The starting design is a 72-residue helical minibinder that lays two helices against a largely helical face of its target, a bacterial GatB/YqeY domain-containing protein. All structures and binding changes described here are computed predictions, and none is a lab measurement.

Target sequence: MPLKDQIQQDLKTAMFSKNTIALDAIRALKTVIMRYETSGPDRIATDDIIIDLAKKEVKQRKDSIEQFEKGNRPELAEKEEAEIKILEKYIPAQMGEDELKQIISQTLQEIGVKSLQELGKAMSAIMPKVKGKTDGALVNKIVKELLSNS

Starting binder sequence: SALKRREVRLKARLARIQERMGELELAVMAAPTPFVRRGLQRILLAVYEGKGEVRRSQLAQVYEEARRRARQ

Predicted structure:
């Protein structure tokens, strides 16, 4: 099922169950999807685009949590956390760190990369294998760790 | 008290806004043609962004225009 259809179905469910946290999160995601589709001719929000938009919405809420905690508004931070859990339904499960290290190590061996001077080559070979399943910053950190220990 | 009466009015206003937003969301889901769907979606986006309120006359205008185009 396309993510657009899933989101529409979840919106309907949240409406009938009166789940205000889910409504707020889903409506925010629909807003950015609809903005994308109206921002130019022939724009269609594919699943990949929707996943990227959902990741941005999660990041914004993580930033807001930090600000609400600094402002002594923990009740608002809790609301943001609850919305994050809703939004994460549309983001593919992240690859575990041990699995990621195995893929990175195998790829480095395949391409013969042994030093940090070749970090760009390493990232170019690794990122297609793990795109959408992990954070690029985590990949970079692990590659640096593996190349530093060899 | 004045504060309590203001709170009651604000809650009623919020409930009305949520009800109308839900009605529009359901109308988009049930839109009979892509033309009606796009028209309703533009209204919905404005509401989501806080740029307007849902008015039933806006919805009627979308359907009336769709009927005019179907007569061509």
């Amino acid at each position: 099922m396309p993510l657009k259809d899933q989101i529409q179905q979840d919106l309907k469910t949240a409406m009938f169950s009166k789940n205000t946290i889910a409504l707020d999160a889903i409506r925010a995601l629909k807003t950015v999807i609809m903005r994308y589709e109206t921002s130019g001719p022939d724009r269609i929000a594919t699943d990949d685009i929707i996943i990227d938009l959902a990741k941005k919405e999660v990041k914004q809420r993580k930033d807001s949590i930090e600000q609400f905690e600094k402002g002594n508004r923990p009740e608002l931070a809790e609301k943001e956390e609850a919305e994050i859990k809703i939004l994460e339904k549309y983001i593919p499960a992240q690859m575990g760190e041990d699995e990621l290290k195995q893929i990175i190590s195998q790829t480095l061996q395949e391409i013969g990369v042994k030093s940090l001077q070749e970090l760009g080559k390493a990232m170019s070979a690794i990122m297609p294998k793990v795109k959408g399943k992990t954070d690029g910053a985590l990949v970079n950190k692990i590659v640096k760790e593996l190349l530093s220990n060899s | 008290s004045a504060l309590k009466r203001r709170e009651v009015r604000l809650k009623a206003r919020l409930a009305r806004i949520q009800e109308r937003m839900g009605e529009l969301e359901l109308a988009v889901m049930a839109a009979p043609t892509p033309f009606v769907r796009r028209g309703l979606q533009r209204i919905l986006l404005a509401v989501y962004e806080g740029k307007g309120e849902v008015r039933r006359s806006q919805l009627a205008q979308v359907y009336e225009e769709a009927r005019r185009r179907a007569r061509q």

On the binder's first helix, Gln18, Met21 and Glu25 gather around target Arg27, while Glu25, Leu26 and Met29 cover a patch formed by target Gln8, Leu11, Lys12 and Met15. On the second helix, Gln41, Leu44, Leu45 and Tyr48 surround target Met34, and Glu49 pairs with target Arg35. Each trial makes its swaps in the best design so far, and they carry forward only if predicted binding improves.

Trial 1 is Leu26Phe/Tyr48Phe. Leu26 rests on target Met15, and Tyr48 lies across target Arg27, Lys30, Thr31 and Met34. The prediction is that this pair greatly weakens binding. The binder has no reliable placement afterward, so new contacts cannot be read. Either the added bulk at position 26 or the missing hydroxyl at 48 could be responsible.

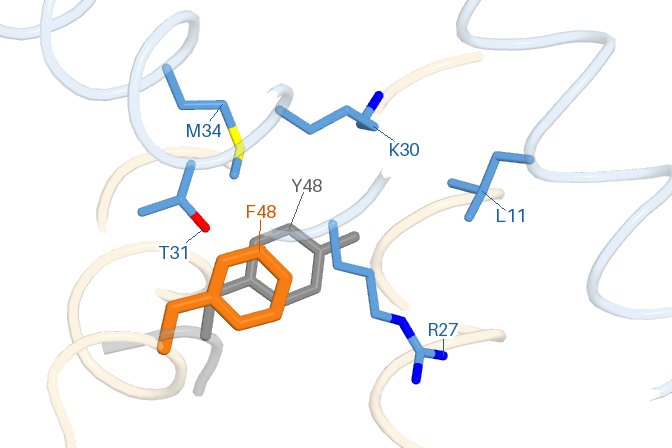
Tyr48Phe is shown with the old side chain in gray, the new one in orange, and target Leu11, Arg27, Lys30, Thr31 and Met34 in blue. Dashes in these pictures mark polar contacts in a single prediction; the description keeps to bonds found in a majority of the models.

Trial 2, Gln41Met/Leu45Asp, changes two residues that touch target Met34, with Leu45 also meeting target Thr31. The variant shows much poorer predicted binding. Its position on the target is uncertain. Burying a charged aspartate where leucine covered a methionine is a plausible cost, though its effect cannot be separated from that of Gln41Met.

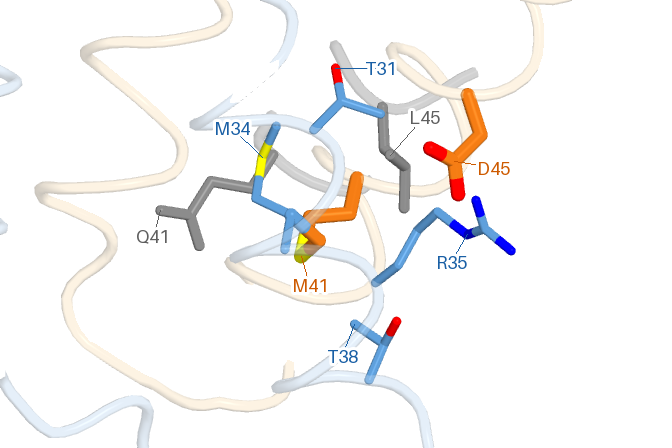
Gln41Met/Leu45Asp is shown beside target Thr31, Met34, Arg35 and Thr38.

Trial 3 is Met21Leu/Glu25Phe. Met21 leans on target Arg27, and Glu25 forms a salt bridge with that arginine while touching target Leu11 and Met15. Introducing these swaps sharply lowers the computed affinity. No dependable binding mode emerges. Phenylalanine cannot supply the negative charge that paired with the arginine, and a branched leucine may fit less easily than a flexible methionine.

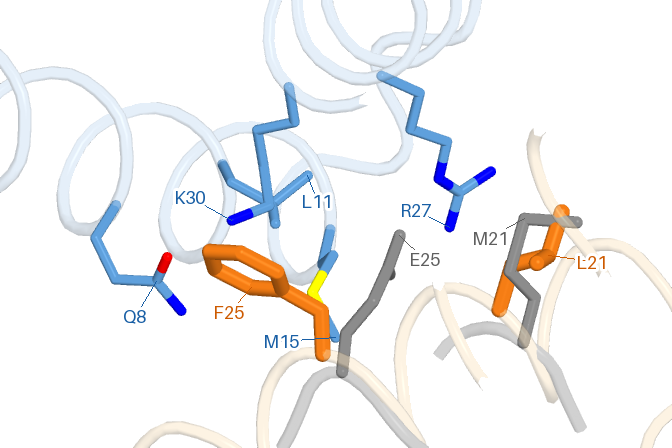
Met21Leu/Glu25Phe is overlaid on the earlier design's pose, near target Leu11, Met15 and Arg27.

Trial 4, Met21Glu/Met29Asn, replaces the methionine on target Arg27 and the one on target Gln8, Leu11 and Lys12. The modelled verdict is that the change destabilizes binding. The new contacts are unresolved. Both swaps trade hydrophobic surface for polar groups, and any attraction between the new glutamate and the arginine is apparently too little to compensate.

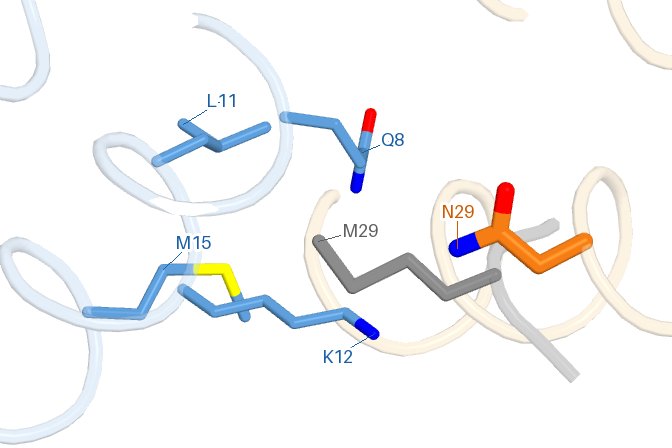
Met29Asn is shown with target Gln8, Leu11, Lys12 and Met15.

Trial 5 is Gln18Ala/Leu26Tyr. Gln18 hydrogen-bonds to target Arg27, and Leu26 sits against target Met15. The expectation is that these swaps weaken binding. The resulting complex is too uncertain to inspect, but alanine cannot make the side-chain hydrogen bond, and tyrosine may be too large for the leucine's place.

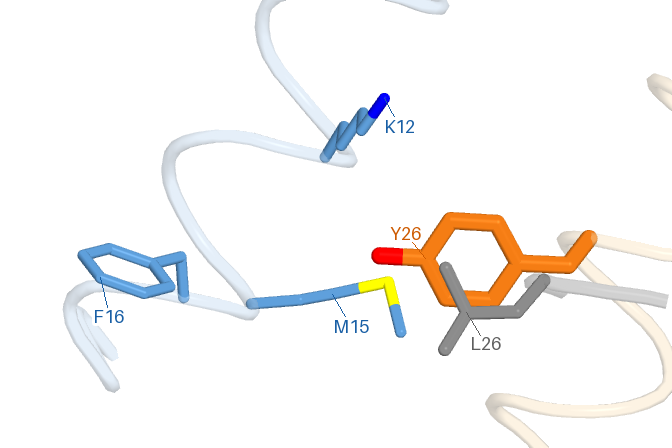
Leu26Tyr is shown near target Lys12, Met15 and Phe16.

Trial 6, Glu25Asp/Leu26Phe, alters neighbors that share target Met15, with Glu25 also reaching target Leu11 and Arg27. This variant shows poorer modelled binding. It has no well-defined pose. Aspartate keeps the charge but is one carbon shorter, so reach may matter. Every variant with a ring at position 26 fares worse, although each carries a second swap.

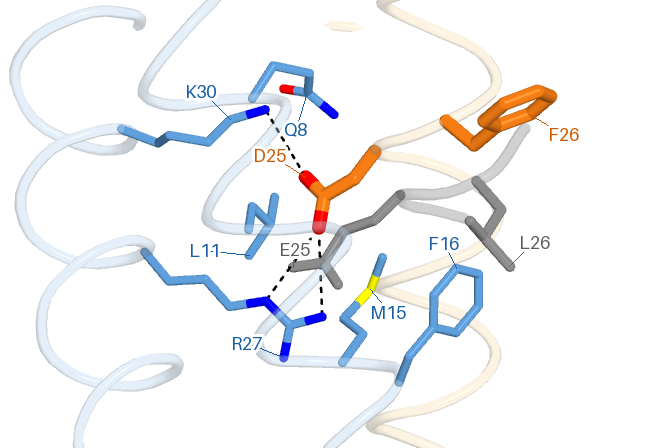
Glu25Asp/Leu26Phe is shown facing target Leu11, Met15, Phe16 and Arg27.

Trial 7 is Gly22Phe/Gln41Arg. Gly22 only grazes target Met15 and Arg27, while Gln41 lies against target Met34. Making these swaps raises the predicted affinity, and the variant becomes the best design so far. Phe22 now presses on target Met15, and Arg41 keeps the contact with target Met34 despite sitting near the like charge of target Lys30.

The binder also shifts. Its Glu7 gains a salt bridge with target Arg73, Leu26 reaches target Phe16, Met29 trades target Gln8 for Met15, and Leu44 leaves target Met34. Filling the space beside the glycine with a hydrophobic ring is an appealing explanation, but the gain belongs to the pair.

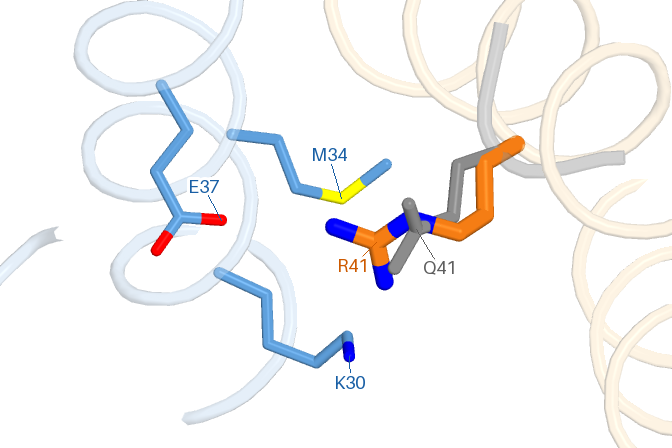
Gln41Arg is shown with target Lys30, Met34 and Glu37.

Trial 8, Glu7Gln/Leu45Met, changes the glutamate now paired with target Arg73 and the leucine on target Thr31 and Met34. The change is computed to be strongly destabilizing for binding. The binder cannot be placed with confidence. A neutral glutamine gives up the salt bridge, and methionine may fill the leucine's site less snugly even though it is hydrophobic.

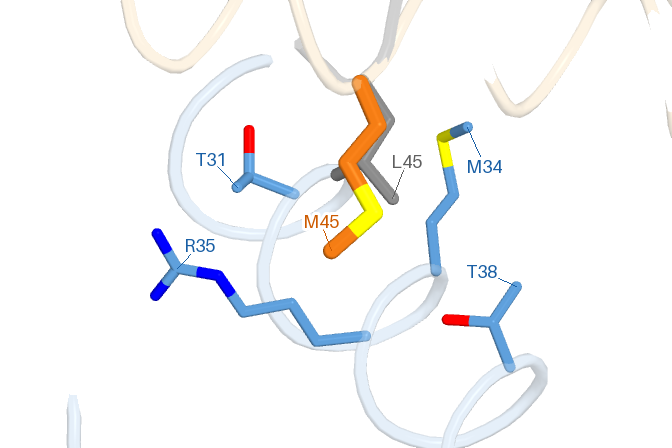
Leu45Met is shown beside target Thr31, Met34, Arg35 and Thr38.

Trial 9 is Arg55Asp/Tyr63His. Arg55 forms salt bridges with target Glu80 and Glu83 but lies close to target Arg61, and Tyr63 touches target Gln67. The prediction is that the pair strengthens binding, so both swaps are kept. Neither new residue holds a steady contact with the target, and binder Leu59 loses its contact with target Ser64. Relief of the repulsion from target Arg61 may help, but the contacts do not really explain the gain.

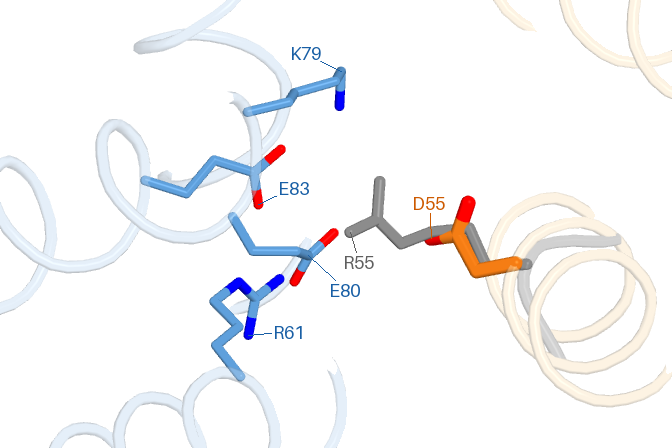
Arg55Asp is shown with target Arg61, Lys79, Glu80 and Glu83.

Trial 10 is Arg37Ile/Leu59Phe. Arg37 has no lasting partner on the target, whereas Leu59 nestles against target Gln67 and Phe68. The variant shows far poorer computed binding. No trustworthy pose is available. The larger ring may crowd the leucine's site, and losing Arg37 could affect the binder indirectly.

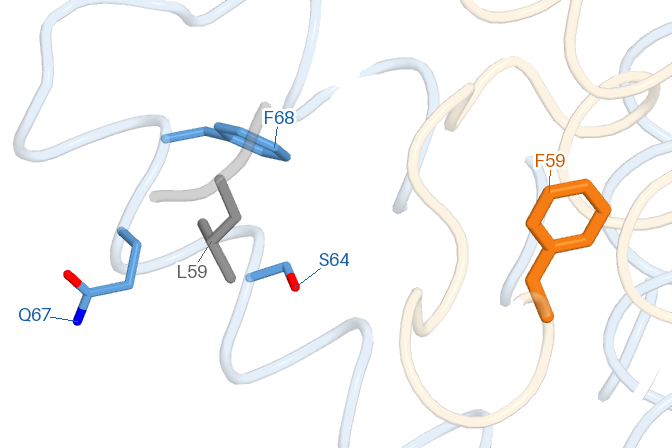
Leu59Phe is overlaid on the earlier design's pose, beside target Ser64, Gln67 and Phe68.

Trial 11, Glu23Ala/Gly52Gln, replaces two residues that make no consistent contact with the target. Introducing the pair increases the modelled affinity, giving a new best design so far. Ala23 stays out of contact, while Gln52 lies against target Thr31 and hydrogen-bonds to target Arg35. The glutamine probably extends the interface across a gap that glycine leaves open. Both swaps may also favor helix formation, and neither is tested alone.

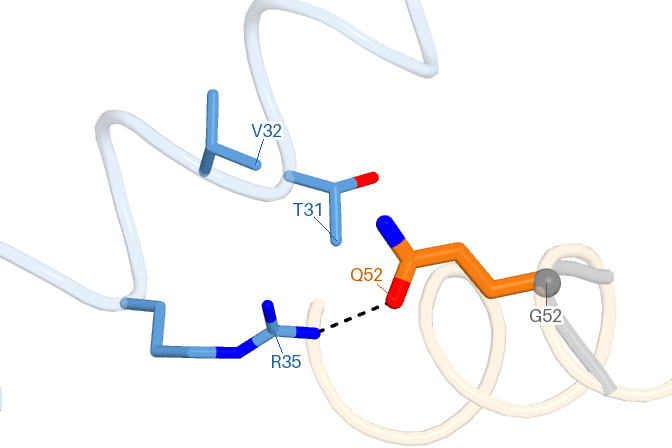
Gly52Gln is shown near target Thr31, Val32 and Arg35.

Trial 12 is Val28Glu/Leu59Phe. Val28 has no regular target contact, and Leu59 meets target Gln67 and Phe68. The predicted effect on binding is destabilizing. Glu28 forms a salt bridge with target Lys30, and Phe59 sits on target Ser64 and Phe68. Binder Gln18, Arg41 and Val62 gain contacts with target Arg27, Glu37 and Leu76, respectively. However, binder Glu7, Gln52 and Gln58 lose theirs with target Arg73, Thr31 and Leu76. The new interactions appear to be worth less than those they displace.

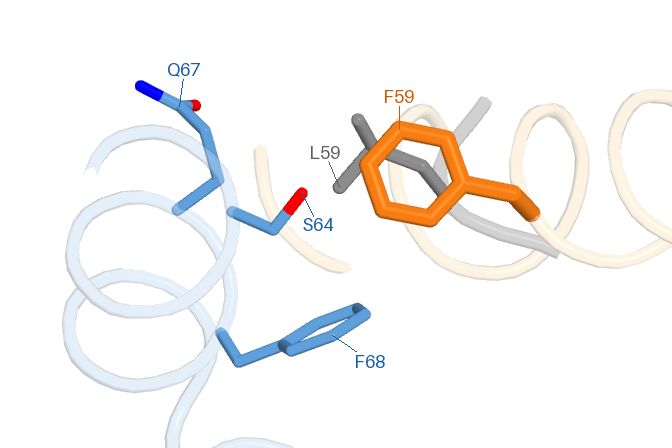
Leu59Phe is shown with target Ser64, Gln67 and Phe68.

Trial 13, Leu44Asp/Leu59Phe, again replaces the leucine on target Gln67 and Phe68, along with Leu44, which has made no steady target contact since the binder shifted. These swaps are expected to weaken binding severely. The pose becomes unreliable. The drop exceeds that of trial 12, which shares Leu59Phe, so the partner swap seems to matter. Aspartate is a poor helix former and may disturb the binder's own packing at position 44.

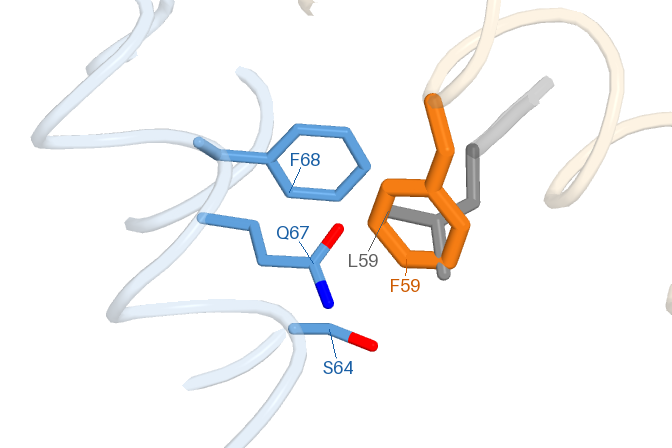
Leu59Phe is shown next to target Ser64, Gln67 and Phe68.

Trial 14 is Met21Gln/Phe35Glu. Met21 lies along target Arg27, while Phe35 has no persistent target contact. The variant shows much poorer predicted binding. Its contacts cannot be assigned. Glutamine may cover the arginine's hydrocarbon stem less well, and replacing an aromatic residue with a charged one may unsettle the binder's fold.

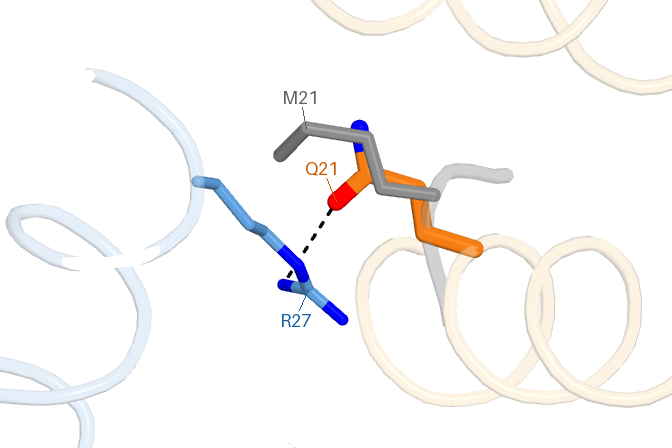
Met21Gln is shown beside target Arg27.

Trial 15 is Tyr48Phe/Gln58Tyr. Tyr48 spans target Arg27, Lys30, Thr31 and Met34, and Gln58 touches target Leu76. Introducing these swaps greatly reduces the computed affinity. No convincing placement results. This is another large loss involving Tyr48Phe, which suggests that the hydroxyl matters among these polar neighbors, though extra bulk at position 58 could also contribute.

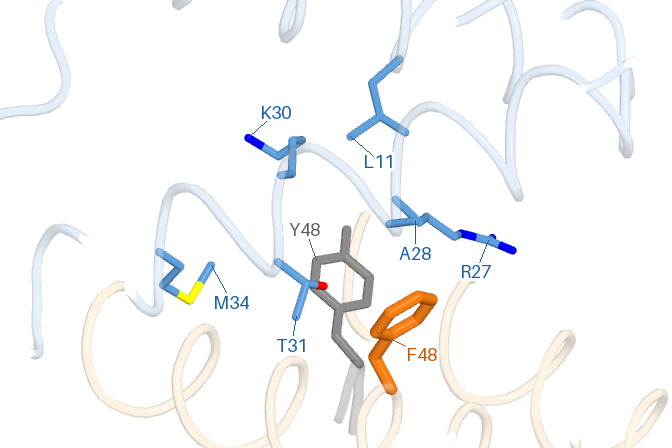
Tyr48Phe is shown among target Arg27, Ala28, Lys30, Thr31 and Met34.

Trial 16, Tyr48Ile/Leu59Tyr, replaces the same tyrosine and the leucine on target Gln67 and Phe68. The modelled verdict is a large destabilization of binding. Ile48 reaches only target Thr31, and Tyr59 finds no steady partner. Binder Glu25 and Leu45 lose their packing against target Leu11 and Thr31, respectively, and Glu49 loses its salt bridge with target Arg35. In exchange, binder Glu25 and Leu44 settle against target Arg27 and Met34, and Arg41 pairs with target Glu37. Isoleucine is probably too short to replace the broad ring, while tyrosine may fit poorly at position 59.

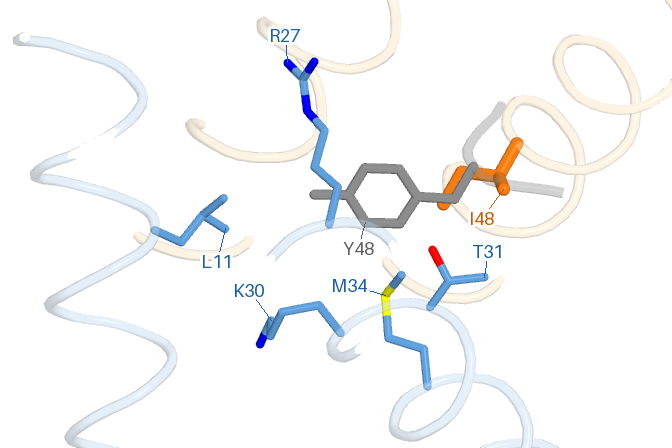
Tyr48Ile is shown with target Leu11, Arg27, Lys30, Thr31 and Met34.

The best design overall comes from trial 11. It carries Gly22Phe/Glu23Ala/Gln41Arg/Gly52Gln/Arg55Asp/Tyr63His, has a confidently modelled interface, and is predicted to bind far better than the starting design.

Final binder sequence: SALKRREVRLKARLARIQERMFALELAVMAAPTPFVRRGLRRILLAVYEGKQEVDRSQLAQVHEEARRRARQ

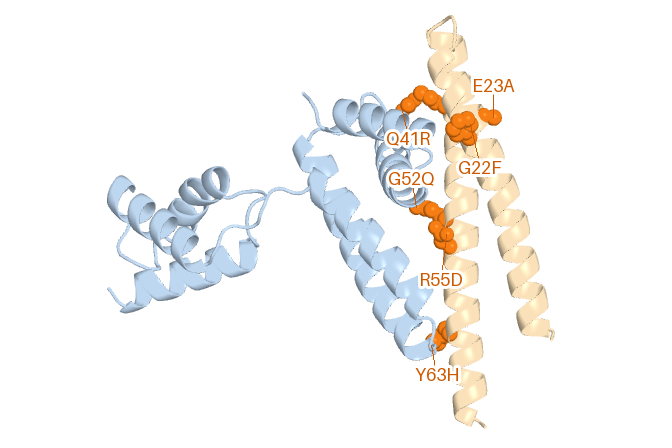
The whole final complex is shown with the target in pale blue, the binder in pale orange, and the side chains that differ from the start as orange spheres.

Against this target, the predictions favor hydrophobic cover for two methionines, bordered by polar partners for arginines. Binder Phe22, Leu26 and Met29 cover target Met15, while Leu45, Tyr48 and Arg41 cover target Met34. Glutamates at binder positions 7, 25 and 49 pair with target Arg73, Arg27 and Arg35, supported by Met21 on target Arg27 and Gln52 on target Arg35. Farther along, binder Gln58, Leu59 and Val62 fit the patch around target Phe68 and Leu76, and Arg69 hydrogen-bonds to the backbone of target Gly71.

The favored designs replace the glycines at 22 and 52 with side chains that reach the target, and they do without Arg55 and Tyr63. The predictions argue against aromatic rings at 26 or 59, aspartate at 44 or 45, and replacement of Met21, Glu25 or Tyr48. Because every swap comes with a partner, these preferences are inferences, and they are firmest where several trials agree.